How does a binder hold on to a surface where greasy side chains lie among charged ones and stretches of exposed backbone? Covering the greasy parts releases water, but any polar group buried along the way needs a new partner. That was the problem posed by our target, a dinitrogenase iron-molybdenum cofactor biosynthesis domain-containing protein from a Candidatus Bathyarchaeota archaeon.

The target sequence: MSKIRIAVPTKGDRGMRDNVADVFARAPTFTIIDLVDGKAKEVRVEENTASSLKQGTGPIVAKSLTDMGVDVVVAGELGPGATTLLEMSGIKAIRVAPGVKVSEAVRRALDELGSTQ

The starting binder, a nanobody: QVQLQESGGGLVQAGGSLKLSCTASGLTDDINILGWFRQIARKKREFVASINVRIGYANYLDSVKGRFIISRDDAKNTLYLQMNSLKPEDTAVYYCAAQEDLGNILDPDNYDYWGQGTQVTVSS

Predicted starting complex, target first:
């Protein structure tokens, strides 16, 4: 695999040093990591403009990640049906403990993708 | 321009196996999802399997899960569907397809490019 885009719901804007947010759809930001040959080539932070909605946030976030060409989501808590919505878009969902570093989330994604090849 | 061409269909007895191929040309870096659909007479095309070609992540119709295997040979730009333990209910025209505008992988209306189809007939 040569190019992979990973999205991590995050608490702020600290990039690889940030922490995975508690809940996928209500995270204030998504940290987007572009890997080429397993190495991070670009890290950027996108605001989650849907985070203030009272309901319907999951489908909006899933659509946004689909539009960005995200391949993998690494998240803490996934709300009801969030995994299904991501799968219906061909996005692999990987769970990690909330609060771990983004760098650990990326490592976990690489480990899981390597084991399924 | 994207062109898809299926091959490998044919007649097989129940319990048998077939391997379908789909050769692809003109695929851009924007195409992440390749899939197989099938059409049984007078019905809409039914999702069979898809693969996210960047990560090798496959999804399957529940009734084929464990029997069918989608795969891709990146060097040959060829998508495969290995069909094992075939049943008469699997009889259909099989199409390979690709999404340019990403969306629900189960919905044939979200696929922008299609092959011509290959007939698979499973006799009892």
């Amino acid at each position: 695999m040569s190019k992979i885009r990973i999205a991590v719901p995050t608490k702020g804007d600290r990039g690889m040093r940030d922490n995975v947010a508690d809940v996928f759809a209500r995270a204030p930001t998504f940290t987007i990591i572009d890997l080429v040959d397993g190495k991070a080539k670009e890290v950027r932070v996108e605001e989650n403009t849907a985070s203030s909605l009272k309901q319907g946030t999951g489908p909006i976030v899933a659509k946004s990640l689909t539009d960005m060409g995200v391949d993998v989501v690494v998240a803490g808590e996934l709300g009801p049906g969030a995994t299904t919505l991501l799968e219906m878009s061909g996005i692999k969902a990987i769970r990690v403990a909330p609060g771990v570093k983004v760098s650990e989330a990326v490592r976990r994604a690489l480990d899981e993708l390597g084991s399924t090849q | 321009q994207v062109q898809l061409q299926e091959s490998g269909g044919g007649l097989v007895q129940a319990g048998g196996s077939l391997k379908l191929s789909c050769t692809a040309s003109g695929l851009t870096d924007d195409i992440n999802i390749l899939g197989w659909f099938r059409q049984i007479a007078r019905k809409k095309r039914e999702f069979v399997a898809s693969i996210n070609v960047r990560i090798g992540y496959a999804n399957y119709l529940d009734s084929v899960k464990g029997r069918f295997i989608i795969s891709r040979d990146d060097a040959k730009n060829t998508l495969y569907l290995q069909m094992n333990s075939l049943k008469p209910e699997d009889t259909a025209v099989y199409y390979c397809a690709a999404q340019e505008d990403l969306g629900n992988i189960l919905d044939p209306d979200n696929y922008d490019y299609w092959g011509q189809g290959t007939q698979v007939t499973v006799s009892s």

Every structure was computed, and every effect on binding came from a calculation on the interface rather than an experiment. Numbering ran sequentially along each chain, not by an antibody scheme.

In the starting model, the binder's CDR2 loop made most of the contacts. Its Asn52 hydrogen-bonded to target Asp71 and the backbone of Gly90, and its Arg54 rested against Asp71. Binder Ile55 nestled among target Ile4, Asp71, Val72, Lys92 and Leu113, while binder Tyr57 lay across target Gly90, Ile91 and Lys92. From CDR3, Leu102 met target Gly69, Asn104 met target Met88, and Ile105 covered target Met88 and Ser89, with a backbone-to-backbone hydrogen bond to Met88.

This design was the first baseline. Each candidate carried one or more binder mutations and replaced the baseline only if it did better.

## Candidate 1: position 32

With p.Asn32Arg, predicted affinity was much higher. The original asparagine, in CDR1, had only grazed target Gly69 and Asp71. Arginine lay against Gly69, hydrogen-bonded to its backbone and formed a salt bridge with Asp71. Its long chain and positively charged tip, rich in hydrogen-bond donors, apparently suited a loop offering backbone oxygen beside an acid. Arg32 joined the baseline.

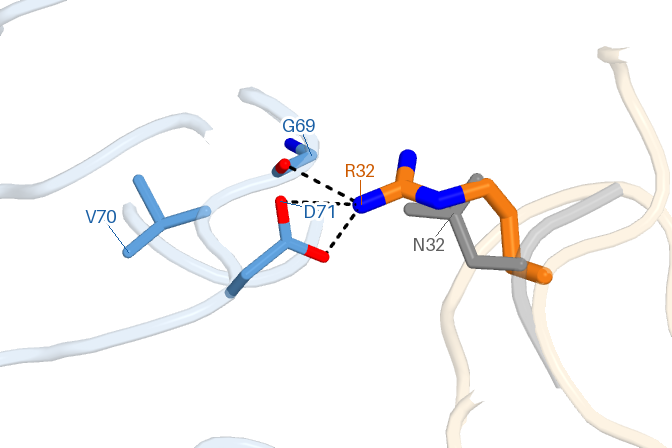
The p.Asn32Arg mutation beside target Gly69, Val70 and Asp71, with the old side chain gray, the new one orange and target residues blue. Each close-up shows one of several predicted models, with close polar atoms joined by dashes; the description keeps to bonds found in a majority of the models.

## Candidate 2: positions 52 and 55

The pair p.Asn52Phe/p.Ile55Val was predicted to weaken binding severely, and the nanobody could no longer be placed reliably. Phenylalanine could not supply the side-chain hydrogen bonds that Asn52 had offered target Asp71 and Gly90. Valine had less bulk than Ile55 for the hydrophobic patch of target Ile4, Val72 and Leu113. Either change could have been responsible, and neither was kept.

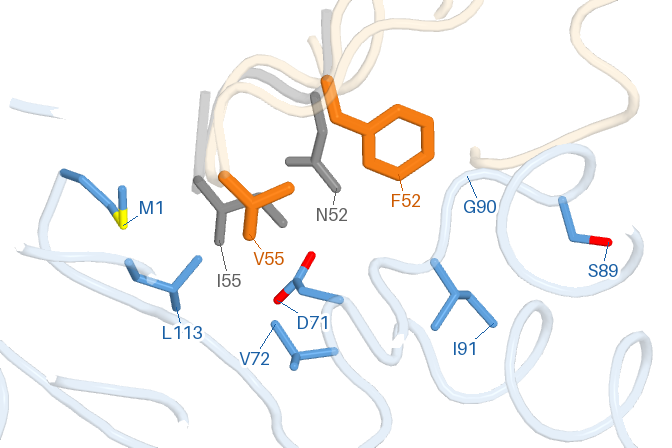
The p.Asn52Phe/p.Ile55Val mutations, with target residues including Asp71, Val72, Gly90 and Leu113.

## Candidate 3: position 57

After p.Tyr57Arg, the modelled interface deteriorated sharply, leaving no trustworthy binding arrangement. Tyrosine had spread its ring over target Gly90, Ile91 and Lys92. Arginine would have traded that ring for a flexible chain and brought positive charge near the lysine, a plausible mismatch. The baseline stood.

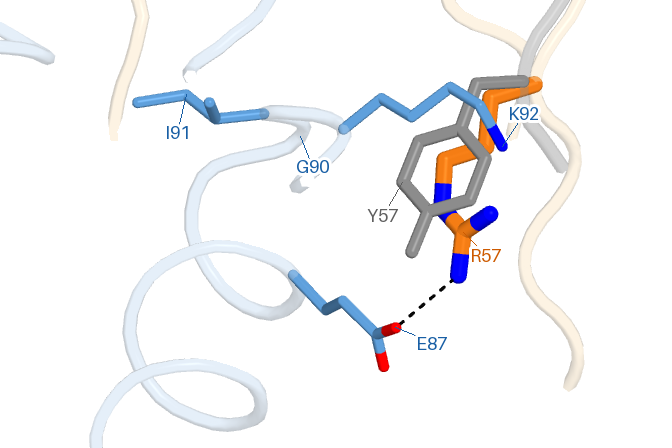
The p.Tyr57Arg mutation near target Glu87, Gly90, Ile91 and Lys92.

## Candidate 4: position 33

The mutation p.Ile33Val was expected to reduce affinity. Isoleucine had just brushed target Gly90, and valine made no lasting contact, although binder Ile105 now reached that glycine. Such small shifts hardly explained the result; perhaps the larger side chain helped support CDR1. Ile33 stayed.

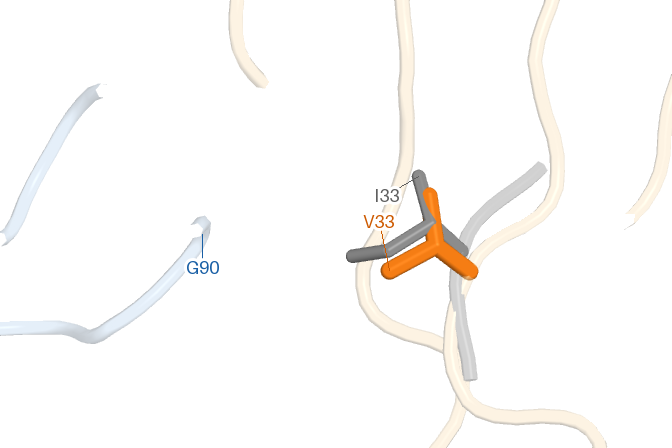
The p.Ile33Val mutation beside target Gly90.

## Candidate 5: positions 57 and 99

The modelled interface improved with p.Tyr57Phe/p.Gln99Met. Phenylalanine kept the ring's contacts with target Gly90, Ile91 and Lys92 and added Glu87. Shedding the hydroxyl may have let the ring settle more closely. Position 99, in CDR3, had no persistent target contact as either residue, but an indirect contribution could not be excluded. Both mutations were carried forward.

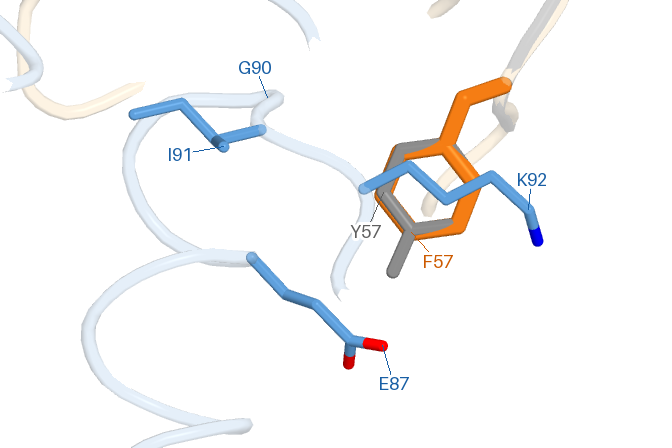
The p.Tyr57Phe mutation against target Glu87, Gly90, Ile91 and Lys92.

## Candidate 6: positions 32, 33, 57 and 102

Together, p.Arg32Lys/p.Ile33Val/p.Phe57Tyr/p.Leu102Ile were expected to hurt badly. Lysine retained the positive charge but only skimmed target Gly69, losing arginine's hydrogen bond and its salt bridge to Asp71. Binder Val33 again missed target Gly90, Tyr57 gave up target Glu87, and Ile102 met target Thr66 instead of Gly69.

Elsewhere, binder Ile55 gained a backbone hydrogen bond to target Gln117, while binder Ile105 lost target Ser89. Chemically conservative swaps had thus rearranged much of the interface, with no single culprit identifiable. The set was dropped.

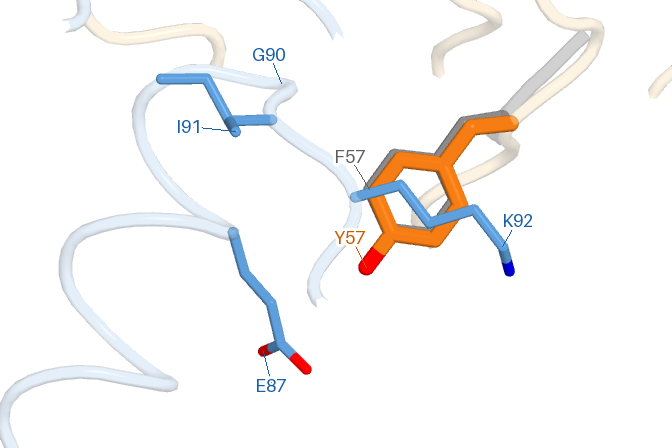
The p.Phe57Tyr mutation near target Glu87, Gly90, Ile91 and Lys92.

## Candidate 7: positions 54 and 104

Predicted affinity was lower with p.Arg54Lys/p.Asn104Tyr. In the baseline, Arg54 lay against target Lys3 and Asp71 and formed a salt bridge with the latter; lysine merely rested on Asp71. Tyr104 leaned on target Met88, which asparagine by then only brushed, and binder Asn59 gained a hydrogen bond to the backbone of target Glu87. Those gains may have been too small to repay the lost polar partnership with Asp71. Neither mutation survived.

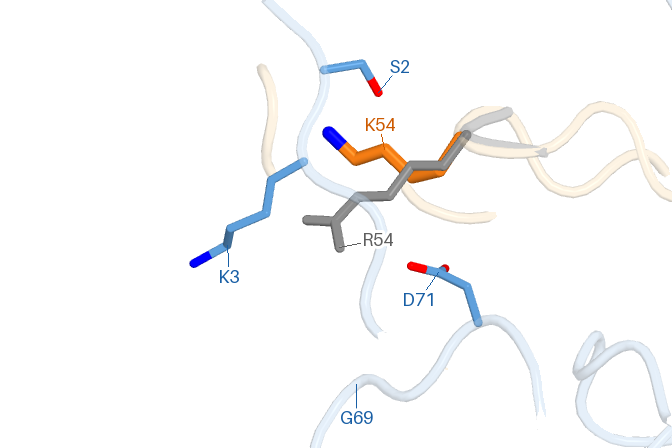
The p.Arg54Lys mutation near target Lys3, Gly69 and Asp71.

## Candidate 8: positions 54 and 57

For p.Arg54Gly/p.Phe57Tyr, the modelled interface deteriorated markedly. Without a side chain, position 54 lost target Lys3 and Asp71 and made only glancing contact with Ile4. Tyrosine once more lacked the contact with target Glu87. Glycine might also have loosened CDR2, but the two mutations could not be judged separately. The baseline was unchanged.

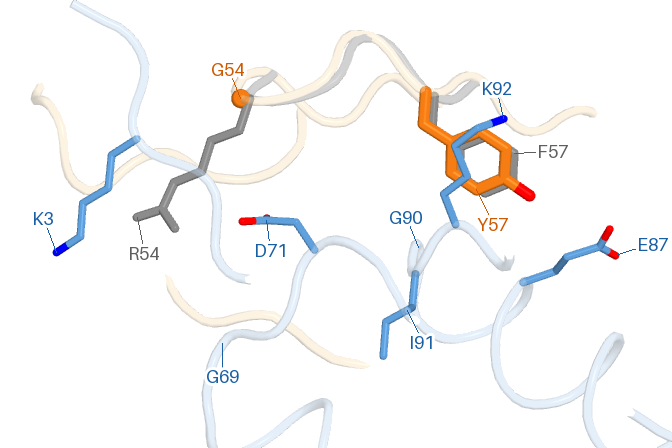
The p.Arg54Gly/p.Phe57Tyr mutations, with target residues including Lys3, Asp71, Glu87 and Lys92.

## Candidate 9: positions 57 and 105

Introducing p.Phe57Asp/p.Ile105Pro was predicted to weaken binding drastically, and no dependable complex emerged. Aspartate replaced a broad ring with a small acid near target Glu87. Proline lacks a backbone NH and restricts the chain, so it could have disrupted the backbone hydrogen bond between binder Ile105 and target Met88. Both were discarded.

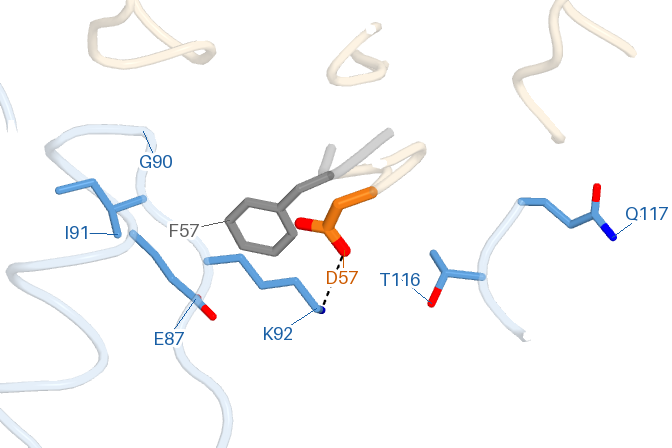
The p.Phe57Asp mutation, with target residues including Glu87, Gly90, Ile91 and Lys92.

## Candidate 10: positions 32 and 59

The combination p.Arg32Thr/p.Asn59Glu was expected to reduce affinity greatly, with the binder's placement left uncertain. Threonine was presumably too short to reproduce arginine's grip on target Gly69 and Asp71, and it carried no charge. Binder Asn59 had sat at the fringe of target Glu87 and Gly90, so glutamate there risked repulsion between acids. This candidate was set aside.

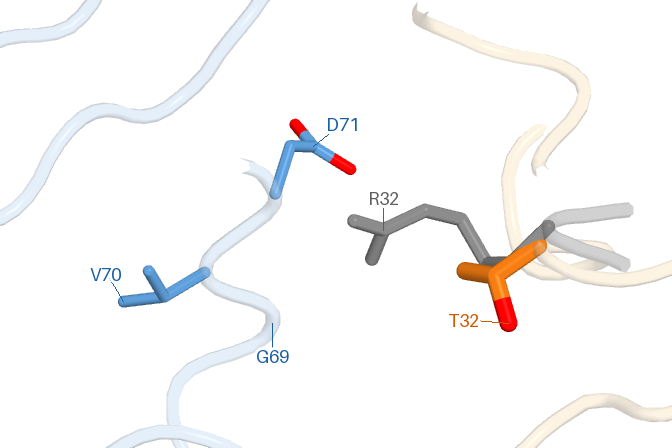
The p.Arg32Thr mutation beside target Gly69, Val70 and Asp71.

## Candidate 11: position 33

On its own, p.Ile33Pro made predicted affinity much lower. The faint contact with target Gly90 vanished, while binder Arg32 gained close contact with target Asp71. That did not account for so large a loss. Taken with the valine result, it suggested a structural role for isoleucine, which proline might have disturbed further by constraining the backbone. Ile33 remained.

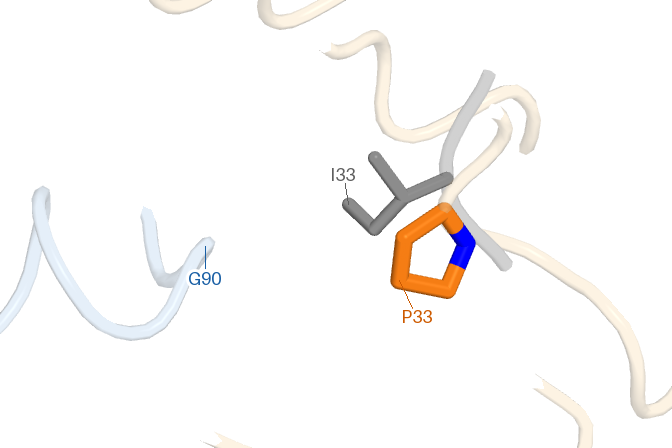
The p.Ile33Pro mutation beside target Gly90.

## Candidate 12: positions 57 and 59

The mutations p.Phe57Met/p.Asn59Leu were expected to hurt. Methionine covered target Gly90, Ile91 and Lys92 but not Glu87, and Leu59 only skirted target Glu87 and Met88. Binder Ile55 picked up target Lys92, yet binder Asn52 lost its hydrogen bond to target Asp71. A flexible chain may have seated CDR2 less well than a flat ring, though leucine could have shared the blame. The baseline held.

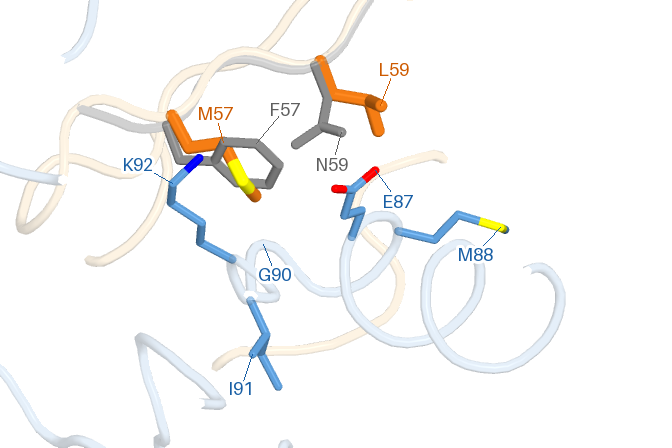
The p.Phe57Met/p.Asn59Leu mutations near target Glu87, Met88, Gly90, Ile91 and Lys92.

## Candidate 13: position 101

The charge reversal p.Asp101Arg was predicted to strengthen binding. Neither residue at this CDR3 position touched the target consistently, so the contacts offered no explanation. Longer-range attraction to the target's acids or a change in loop shape was conceivable. Arg101 entered the baseline.

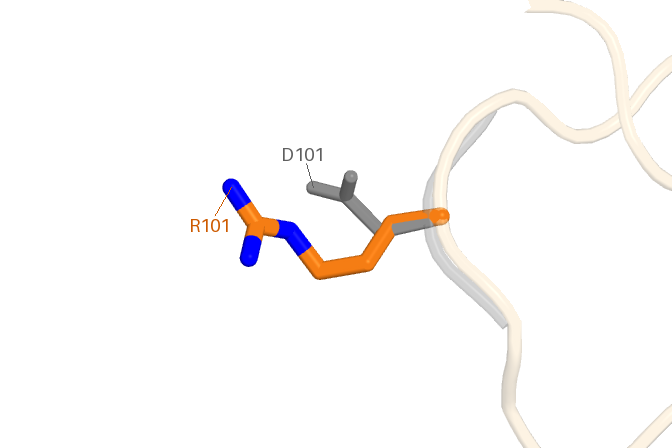
The p.Asp101Arg mutation, with no target residue close enough to be drawn.

## Candidate 14: positions 55, 103, 105 and 106

With p.Ile55Thr/p.Gly103Asn/p.Ile105Tyr/p.Leu106Ile, the modelled interface deteriorated so far that no credible orientation remained. Threonine would have brought a hydroxyl to the greasy patch around target Ile4, Val72 and Leu113. Tyrosine added bulk and polarity where Ile105 had covered target Met88 and Ser89, while binder Gly103 and Leu106 had made only light contacts. The causes could not be untangled, and nothing was retained.

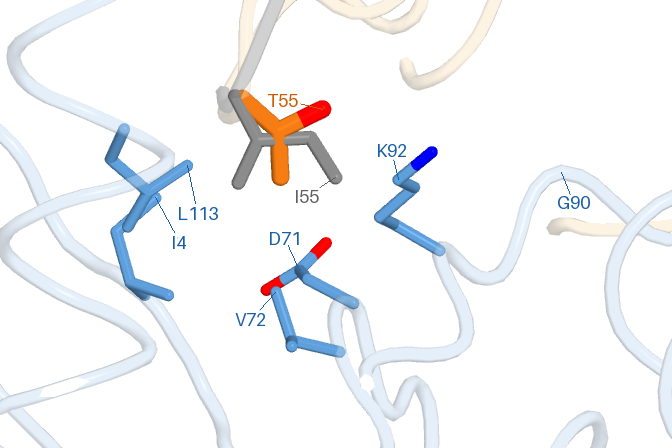
The p.Ile55Thr mutation, with target residues including Ile4, Asp71, Val72 and Leu113.

## Candidate 15: positions 57 and 102

Predicted affinity was far lower for p.Phe57Tyr/p.Leu102Val. Valine kept leucine's contact with target Gly69 and added Thr66, while tyrosine again lost target Glu87. These modest changes scarcely explained the size of the drop. Every return to tyrosine had fared poorly, which hinted at a preference for phenylalanine, but each had come with other mutations. The baseline kept Phe57 and Leu102.

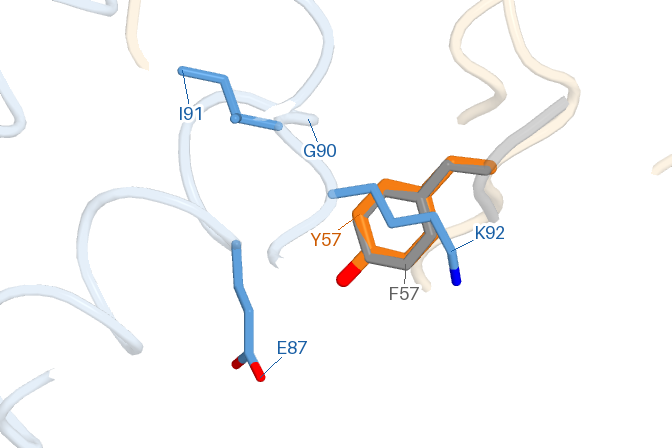
The p.Phe57Tyr mutation alongside target Glu87, Gly90, Ile91 and Lys92.

## Candidate 16: position 103

The mutation p.Gly103His left predicted affinity essentially unchanged. Like glycine, histidine only brushed target Thr66, Met88 and Ser89. This position seemed to have room for a larger residue without rewarding it, and histidine was not adopted.

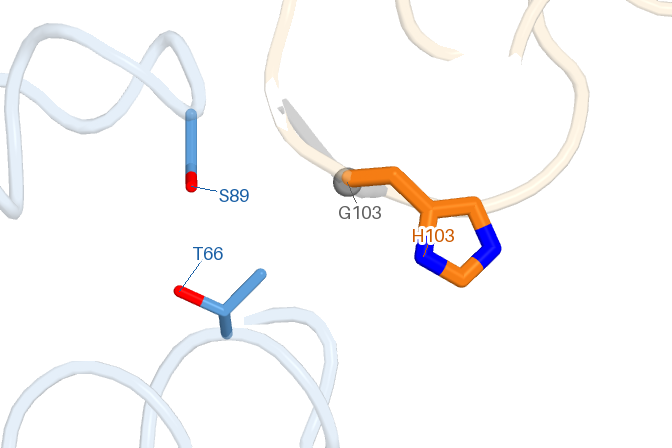
The p.Gly103His mutation near target Thr66 and Ser89.

## Candidate 17: positions 34, 54, 103 and 105

The set p.Leu34Met/p.Arg54Asn/p.Gly103Ala/p.Ile105Phe was expected to enhance affinity. Asn54 gave up arginine's salt bridge but stayed against target Asp71, hydrogen-bonding to it and to the backbone of target Lys3. A neutral amide could apparently serve here, supplying polar bonds that lysine and glycine had not.

Binder Phe105 preserved the contacts with target Met88 and Ser89, including the backbone hydrogen bond, and binder Leu102 additionally reached target Ile91. Ala103 only grazed target Met88 and Ser89, and position 34 still had no regular target contact. No mutation could claim the credit alone, and all were kept.

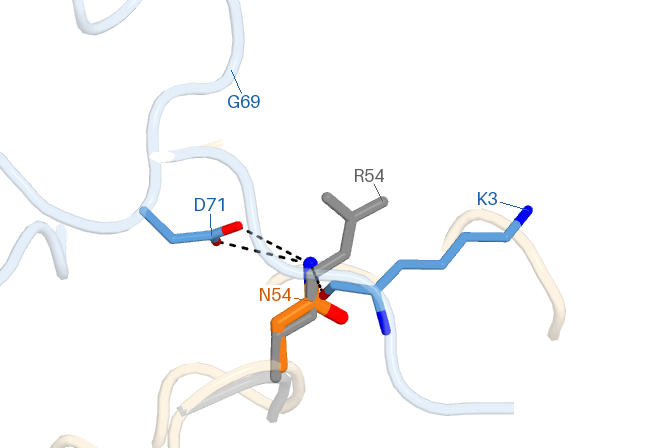
The p.Arg54Asn mutation beside target Lys3, Gly69 and Asp71.

## What the predictions favored

Candidate 17 was the best design overall, with a confidently modelled interface and much higher predicted affinity than the start. It carried p.Asn32Arg/p.Leu34Met/p.Arg54Asn/p.Tyr57Phe/p.Gln99Met/p.Asp101Arg/p.Gly103Ala/p.Ile105Phe.

Its sequence: QVQLQESGGGLVQAGGSLKLSCTASGLTDDIRIMGWFRQIARKKREFVASINVNIGFANYLDSVKGRFIISRDDAKNTLYLQMNSLKPEDTAVYYCAAMERLANFLDPDNYDYWGQGTQVTVSS

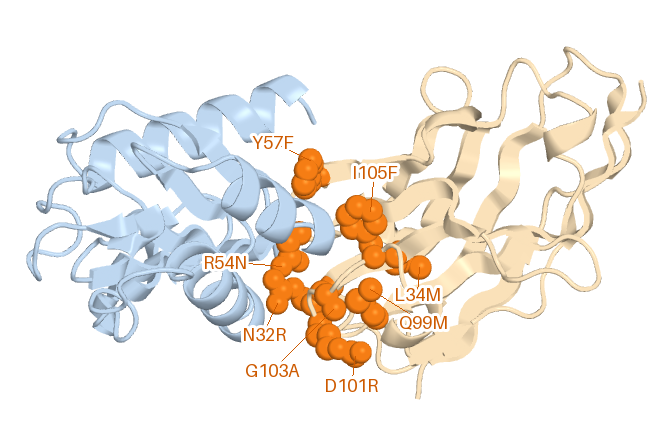
The whole final complex, with the target pale blue, the binder pale orange and side chains that differ from the start as orange spheres.

The predictions favored surrounding target Asp71 and nearby backbone with polar partners: arginine at binder position 32, asparagine at 52, and asparagine or arginine at 54. Around these they favored hydrophobic cover, with binder Ile55 on target Ile4, Val72 and Leu113, binder Phe57 across target Glu87 and Gly90 to Lys92, and binder Leu102 on target Gly69 and Ile91. Binder position 105 suited isoleucine or phenylalanine, with its backbone bonded to target Met88. Ile33 and Arg101 of the binder were also preferred, despite little or no direct contact.

On the binder, the clearest things to avoid were arginine at 57 and valine or proline at 33. More tentatively, because the mutations came in groups, the predictions disfavored lysine in place of the arginines at 32 and 54, smaller residues at 55, acids at 57 or 59, and proline at 105.